# Fitting a minibinder to UPF0342 protein BK133_09445

How can a small protein cover a surface that mixes greasy side chains with charged ones? The mostly helical site on UPF0342 protein BK133_09445 poses this problem: nonpolar groups benefit from burial, while polar groups need partners to replace the water they lose.

Target sequence: MNIHDKAYELAKALKESEEANLLKLAKEAAQADAEAKSMLDDFRERQAFLQQKMMAGEEPSAEDMEKMNKLYETISANPLIGKLLDAERRFAVVFEDVNRIISDVLKSIVD

Starting minibinder, 93 residues: SSAFFESLSPEVREAMEKIRYIAESGDDSPETMKELLEKLKSLSRKERVKLGMALVIQAAGPYRSNLFFKVYQKLKEGDLDGVLEIAKEYAAQ

Co-folded model of the target and the binder:
Amino acid sequence: MNIHDKAYELAKALKESEEANLLKLAKEAAQADAEAKSMLDDFRERQAFLQQKMMAGEEPSAEDMEKMNKLYETISANPLIGKLLDAERRFAVVFEDVNRIISDVLKSIVD
Amino acid sequence: SSAFFESLSPEVREAMEKIRYIAESGDDSPETMKELLEKLKSLSRKERVKLGMALVIQAAGPYRSNLFFKVYQKLKEGDLDGVLEIAKEYAAQ
């Protein structure tokens, strides 16, 4: 048994999974729509700003929090972004399940 | 590692590990939820805020970013039951 061959088979199965394909399609659809893309770019810029502020040890202001909440409500109401959010959630579950299987093996050896 | 993460107490790090365990395992058993709640109760308000910030900093993608931003808000407000509700919703997926 070649562990590297099995690892590549696992990676291929994950990449070709229904969840990965739906995520890819949802990302492409959102990027092809000017409104959805602009809203996602705004969300990502706001997120990066908050993450940088927190990394510096600063709490977001009440204004920062409110803007982020309203922005998320706005983007999640967009049908293409809503599908993207659902696809990301579903793929994250699959990916975490794979990670858990591998992590359990390591724990059984080390612990 | 950044100065922010180096400033985290062992108690905050343990809470982060419990939240990551729930997210990765899907284990929302009563025992696991009780352990999370007791751990969160043991944290000071300052520690809860730092926990929430650490989770937001590590989040990737809009879904997880919103999930952990909501957790941060609940931690800051002291709404620990709200944190558990979010954890259960995530684990049930």

Every structure and binding outcome here is a computer prediction, not a measurement. Each candidate is made from the current lead, initially the starting design, and compared with it.

## 1. K50Q

What does removing a positive charge from binder helix 4 do? Predicted affinity is essentially unchanged. Neither lysine nor glutamine keeps a consistent contact with the target, and the starting design remains the current lead.

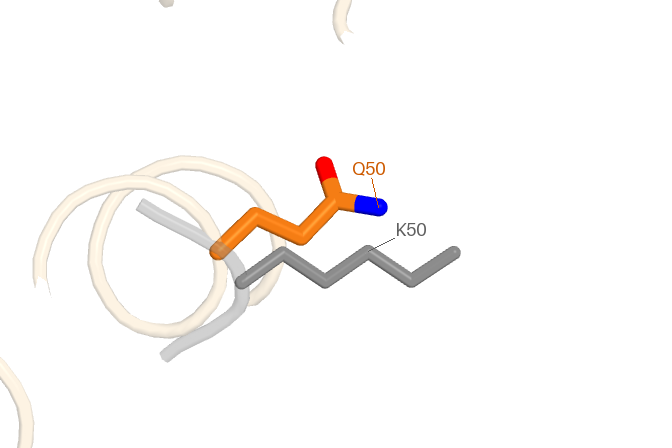
K50Q, with the old side chain gray and the new orange; target residues, blue in close-ups, are too distant to appear here. Here and below, any dashes link polar atoms that lie close in one sampled model; only those that persist from model to model count as bonds in the text.

## 2. F69L

How does leucine compare with phenylalanine in binder helix 5? It ranks higher, and F69L is carried forward. Both side chains rest against target L50, M65 and M68, so the smaller leucine may simply fit this flexible, nonpolar patch better. Elsewhere, binder P62 gains contact with target I75, and binder E24 no longer sits close to the like-charged target E96.

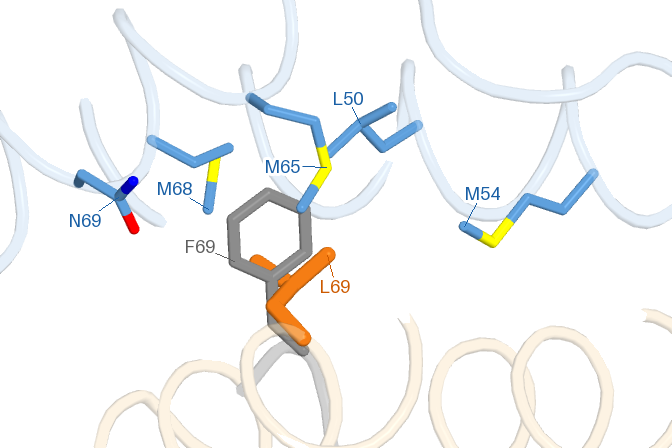
F69L beside target L50, M54, M65 and M68.

## 3. S25D

What if a serine in binder helix 2 becomes aspartate? The candidate ranks about the same and is set aside. Serine only grazes target R100, whereas aspartate forms a salt bridge with it. However, aspartate also lies near target D97, and binder E24 is again near target E96, so repulsion may cancel the attraction.

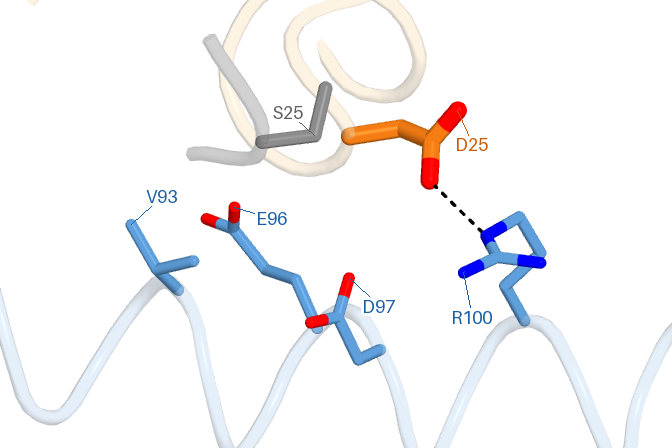
S25D beside target E96, D97 and R100.

## 4. N66L

How does replacing an amide with a hydrocarbon in binder helix 5 fare? Predicted affinity is lower, so asparagine stays. Leucine keeps the contact with target Y72 and adds target F43, but binder P62 loses target I75. The nonpolar branch may disturb the fit of its neighbours.

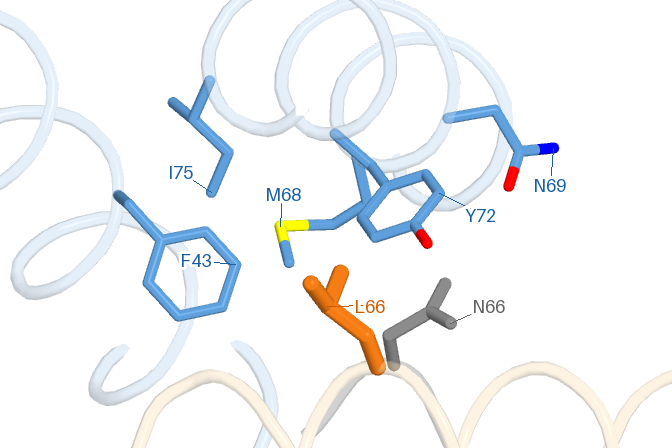
N66L beside target F43, Y72 and I75.

## 5. P62I/R64L

What happens when isoleucine and leucine enter early in binder helix 5? The pair ranks higher, and both edits join the current lead. Isoleucine retains proline's contacts with target F43, Y72, I75 and L85 and also reaches L40. Binder I62 and Y63 gain backbone hydrogen bonds to target E88, plausibly helped by the backbone NH that proline lacks.

At binder position 64, arginine only brushes target A92, and leucine has no lasting contact. The contacts point toward position 62, but neither edit is tested alone.

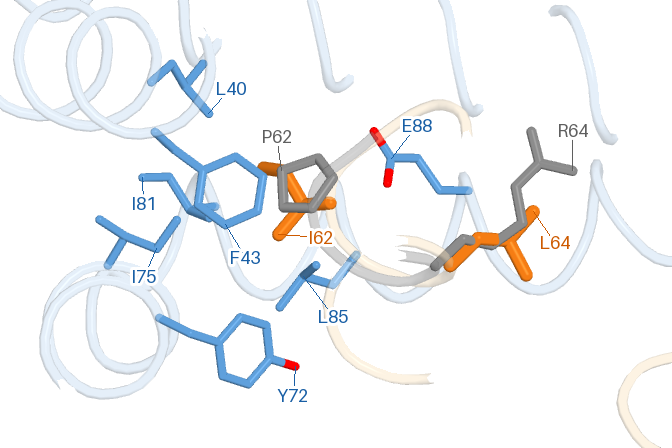
P62I/R64L with target L40, F43, Y72, I75, L85 and E88.

## 6. E24F

What comes of exchanging an acid for an aromatic ring in binder helix 2? Predicted affinity is much higher, and E24F is kept. Both residues lie against target A92 and E96, but glutamate puts one negative charge beside another. Phenylalanine probably relieves that repulsion while covering the alanine and the carbon stem of the target glutamate. Binder R20 also gains a salt bridge to target E96, and binder G61 a backbone hydrogen bond to target Q47.

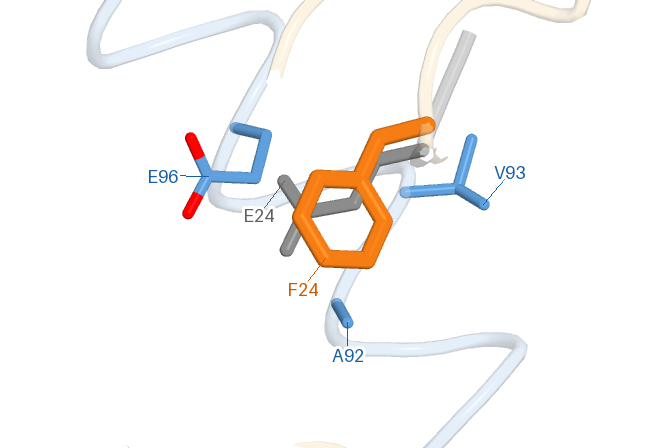
E24F beside target A92, V93 and E96.

## 7. S65T

Does an extra methyl group in binder helix 5 matter? The ranking hardly moves, and serine stays. Both residues touch target F43. Threonine adds a hydrogen bond to target Q47 as binder G61 loses its own, which may be an even exchange.

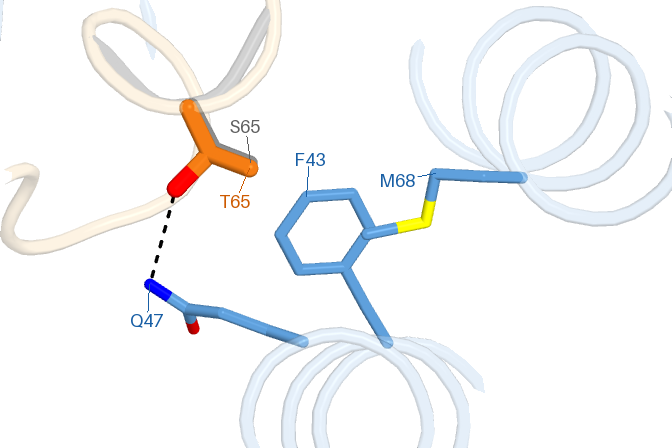
S65T beside target F43, Q47 and M68.

## 8. Y63Q

How does glutamine serve in place of this helix 5 tyrosine? It ranks lower and is dropped. Tyrosine lies against target E88 and R89, with a backbone hydrogen bond to E88. Glutamine only skims these residues and target Y72 and L85. The broad ring probably helps seat this end of the binder helix.

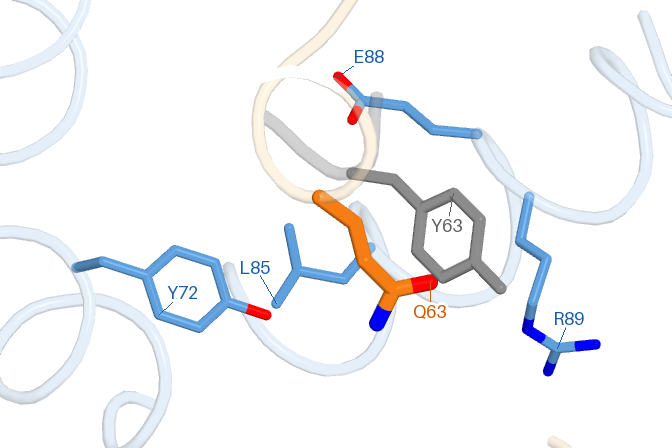
Y63Q beside target Y72, L85, E88 and R89.

## 9. N66Q

What if the amide at binder position 66 grows by one carbon? Predicted affinity stays level, and the current lead stands. Glutamine still touches target Y72 and adds a backbone hydrogen bond with it, while binder G61 loses its bond to target Q47. Given the leucine result, this helix 5 position seems to prefer a polar amide of either length.

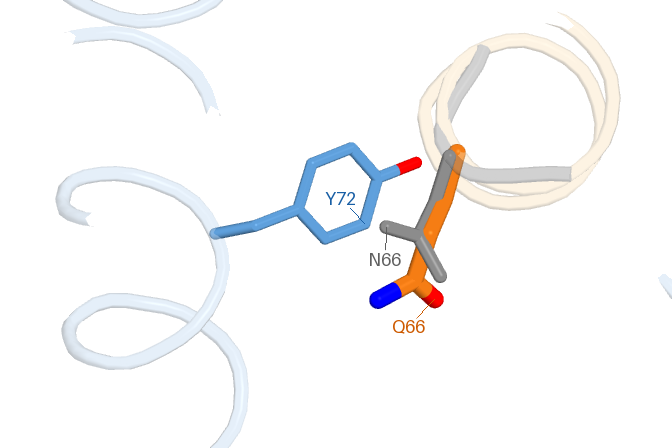
N66Q beside target Y72.

## 10. V56A

What does trimming a valine in binder helix 4 do? The candidate ranks alongside the current lead and is not adopted. Alanine preserves both the contact with target M54 and the backbone hydrogen bond to target Q51, which may explain why the lost bulk matters little.

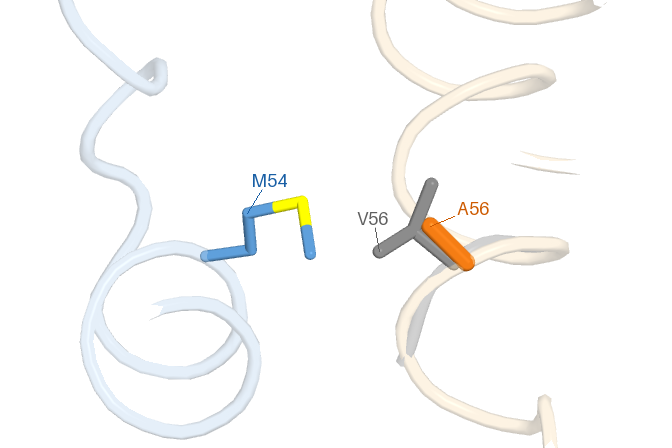
V56A beside target M54.

## 11. A59G/I62T

How does the binder respond to glycine in the loop before helix 5 and threonine within that helix? Predicted affinity is much lower, and neither edit is kept. Binder position 59 loses its backbone hydrogen bonds to target Q47 and Q51. Threonine gives up isoleucine's nonpolar packing and its backbone bond to target E88, leaving only glancing contacts. A looser loop and a smaller, more polar side chain could both contribute; their effects cannot be separated here.

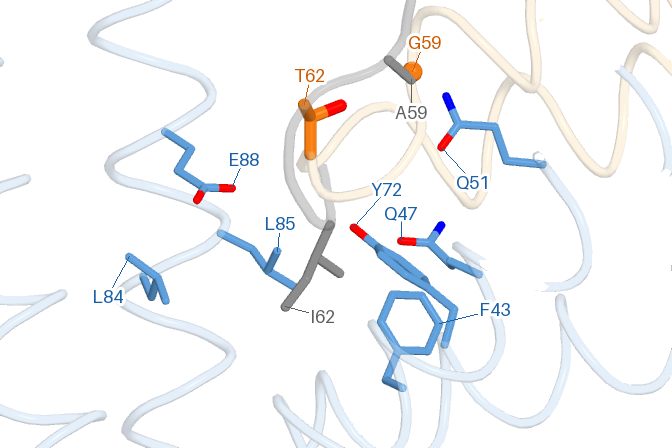
A59G/I62T with target F43, Q47, Q51, Y72, L85 and E88.

## 12. F24H

How does a different ring fare at binder position 24? Histidine ranks lower, so phenylalanine stays in helix 2. Both contact target A92 and E96, but the smaller, more polar ring probably covers them less well. Binder Y63 also stops packing against target E88.

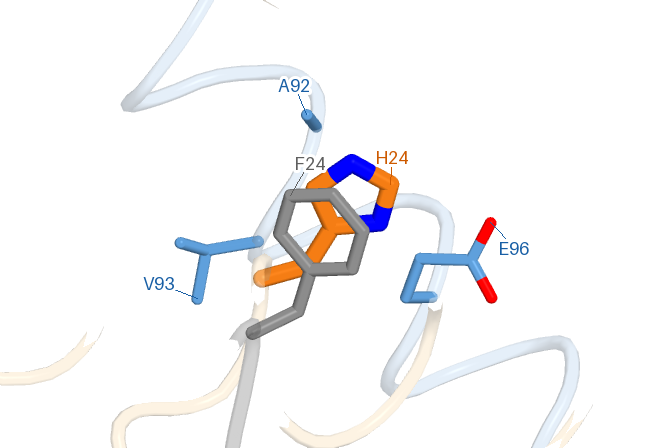
F24H beside target A92, V93 and E96.

## 13. S25Q/Y72F

What follows from lengthening a side chain in binder helix 2 while removing a hydroxyl in helix 5? Predicted affinity is lower, and the pair is discarded. Glutamine, like serine, meets the target only lightly. Phenylalanine keeps tyrosine's contacts with target M54, P60 and M65 but loses the hydrogen bond to target E59. That loss is a plausible cause, although neither edit is isolated.

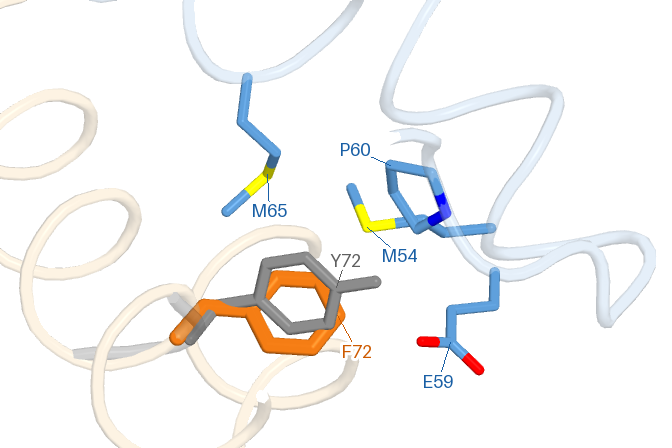
Binder edit Y72F beside target M54, E59, P60 and M65.

## 14. Q93Y

What if the binder's tail ends in tyrosine? The candidate ranks lower, and glutamine remains. A backbone hydrogen bond with target R89 gives way to packing against the same residue, and binder R20 loses its packing against target E96. The ring apparently does not repay these losses.

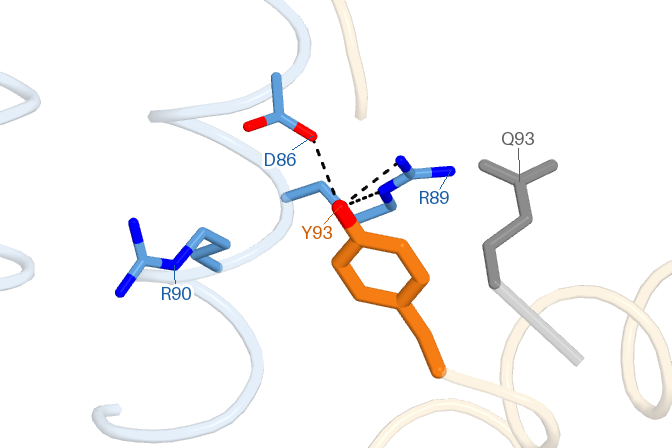
Q93Y beside target D86, R89 and R90.

## 15. V49R

What does a positive charge do at this spot in binder helix 4? Predicted affinity is about the same, so valine stays. Arginine keeps the contact with target E59 and adds a salt bridge to it. Water competes for such charges, and losses elsewhere, including binder G61's bond to target Q47, may offset any gain.

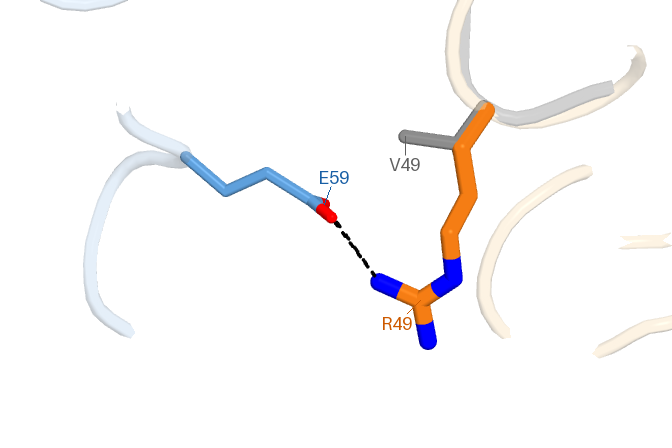
V49R beside target E59.

## 16. V56L

Does a larger side chain at binder position 56 make a difference? Leucine ranks about level with valine and is not carried forward. It too touches target M54 and keeps the backbone hydrogen bond to target Q51. As with alanine, the backbone of this helix 4 residue seems to matter more than its size.

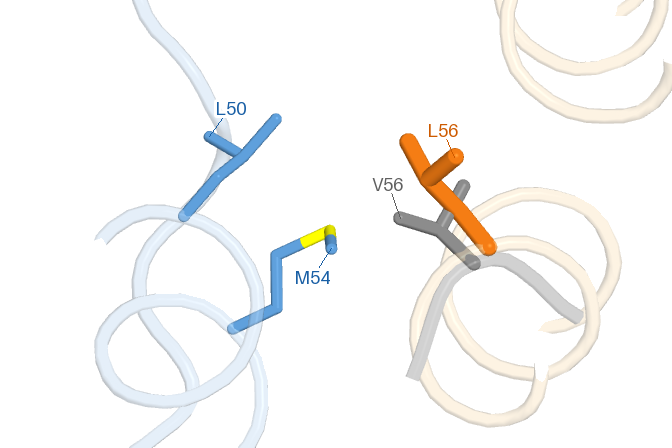
V56L beside target L50 and M54.

## 17. F24R

How does arginine compare with phenylalanine in binder helix 2? It ranks much lower and is not kept. Arginine still touches target E96 but trades target A92 for R100, while binder Y21 loses its contact with that target arginine. Uncovering the alanine and approaching another positive charge probably outweigh any attraction to the acid.

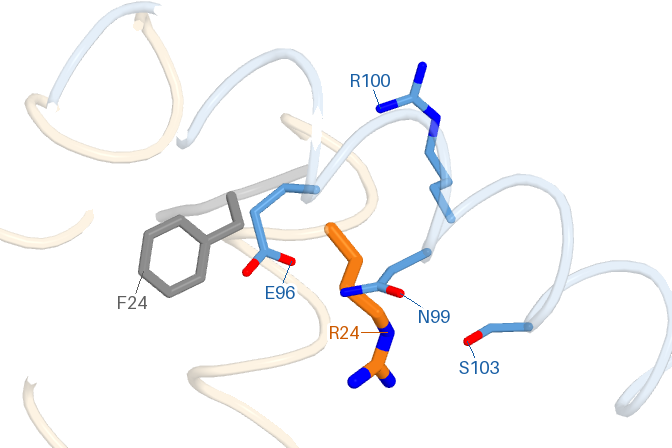
F24R, with the old binder laid onto the new pose, beside target E96, N99, R100 and S103.

## What this target wants from a binder

The best design overall carries E24F/P62I/R64L/F69L. It ranks much higher than the start, and its interface is predicted with confidence.

Final sequence: SSAFFESLSPEVREAMEKIRYIAFSGDDSPETMKELLEKLKSLSRKERVKLGMALVIQAAGIYLSNLFLKVYQKLKEGDLDGVLEIAKEYAAQ

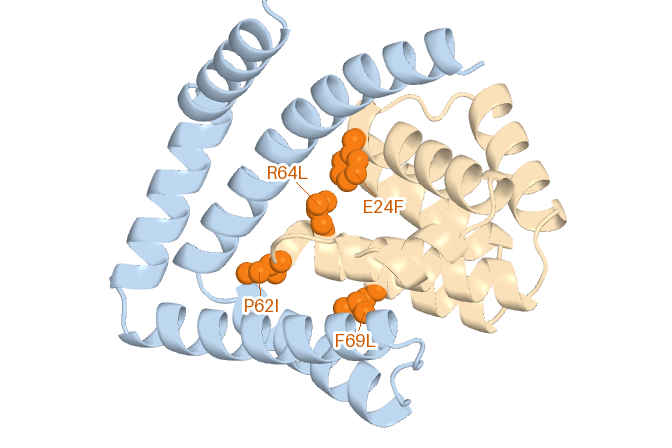
The whole final complex, with the target pale blue, the binder pale orange and side chains that differ from the start as orange spheres.

The predictions favor nonpolar binder side chains at three patches: phenylalanine at 24 against target A92 and E96, leucine at 69 against target L50, M65 and M68, and isoleucine at 62 against target F43, Y72, I75 and L85. Support for isoleucine comes only from paired edits.

Around these, they favor keeping binder Y63, Q93 and an amide at 66, and probably the hydroxyl of binder Y72. Backbone hydrogen bonds tie the binder stretch from 56 to 63 to target Q47, Q51 and E88, and appear worth preserving. Binder positions 49, 50, 56 and 65 tolerate the edits tried.

The predictions argue against a charged or polar residue at binder position 24, leucine at 66, glutamine at 63, tyrosine at 93, and the pairs A59G/I62T and S25Q/Y72F. Extra salt bridges from binder positions 25 and 49 bring no clear gain in predicted affinity.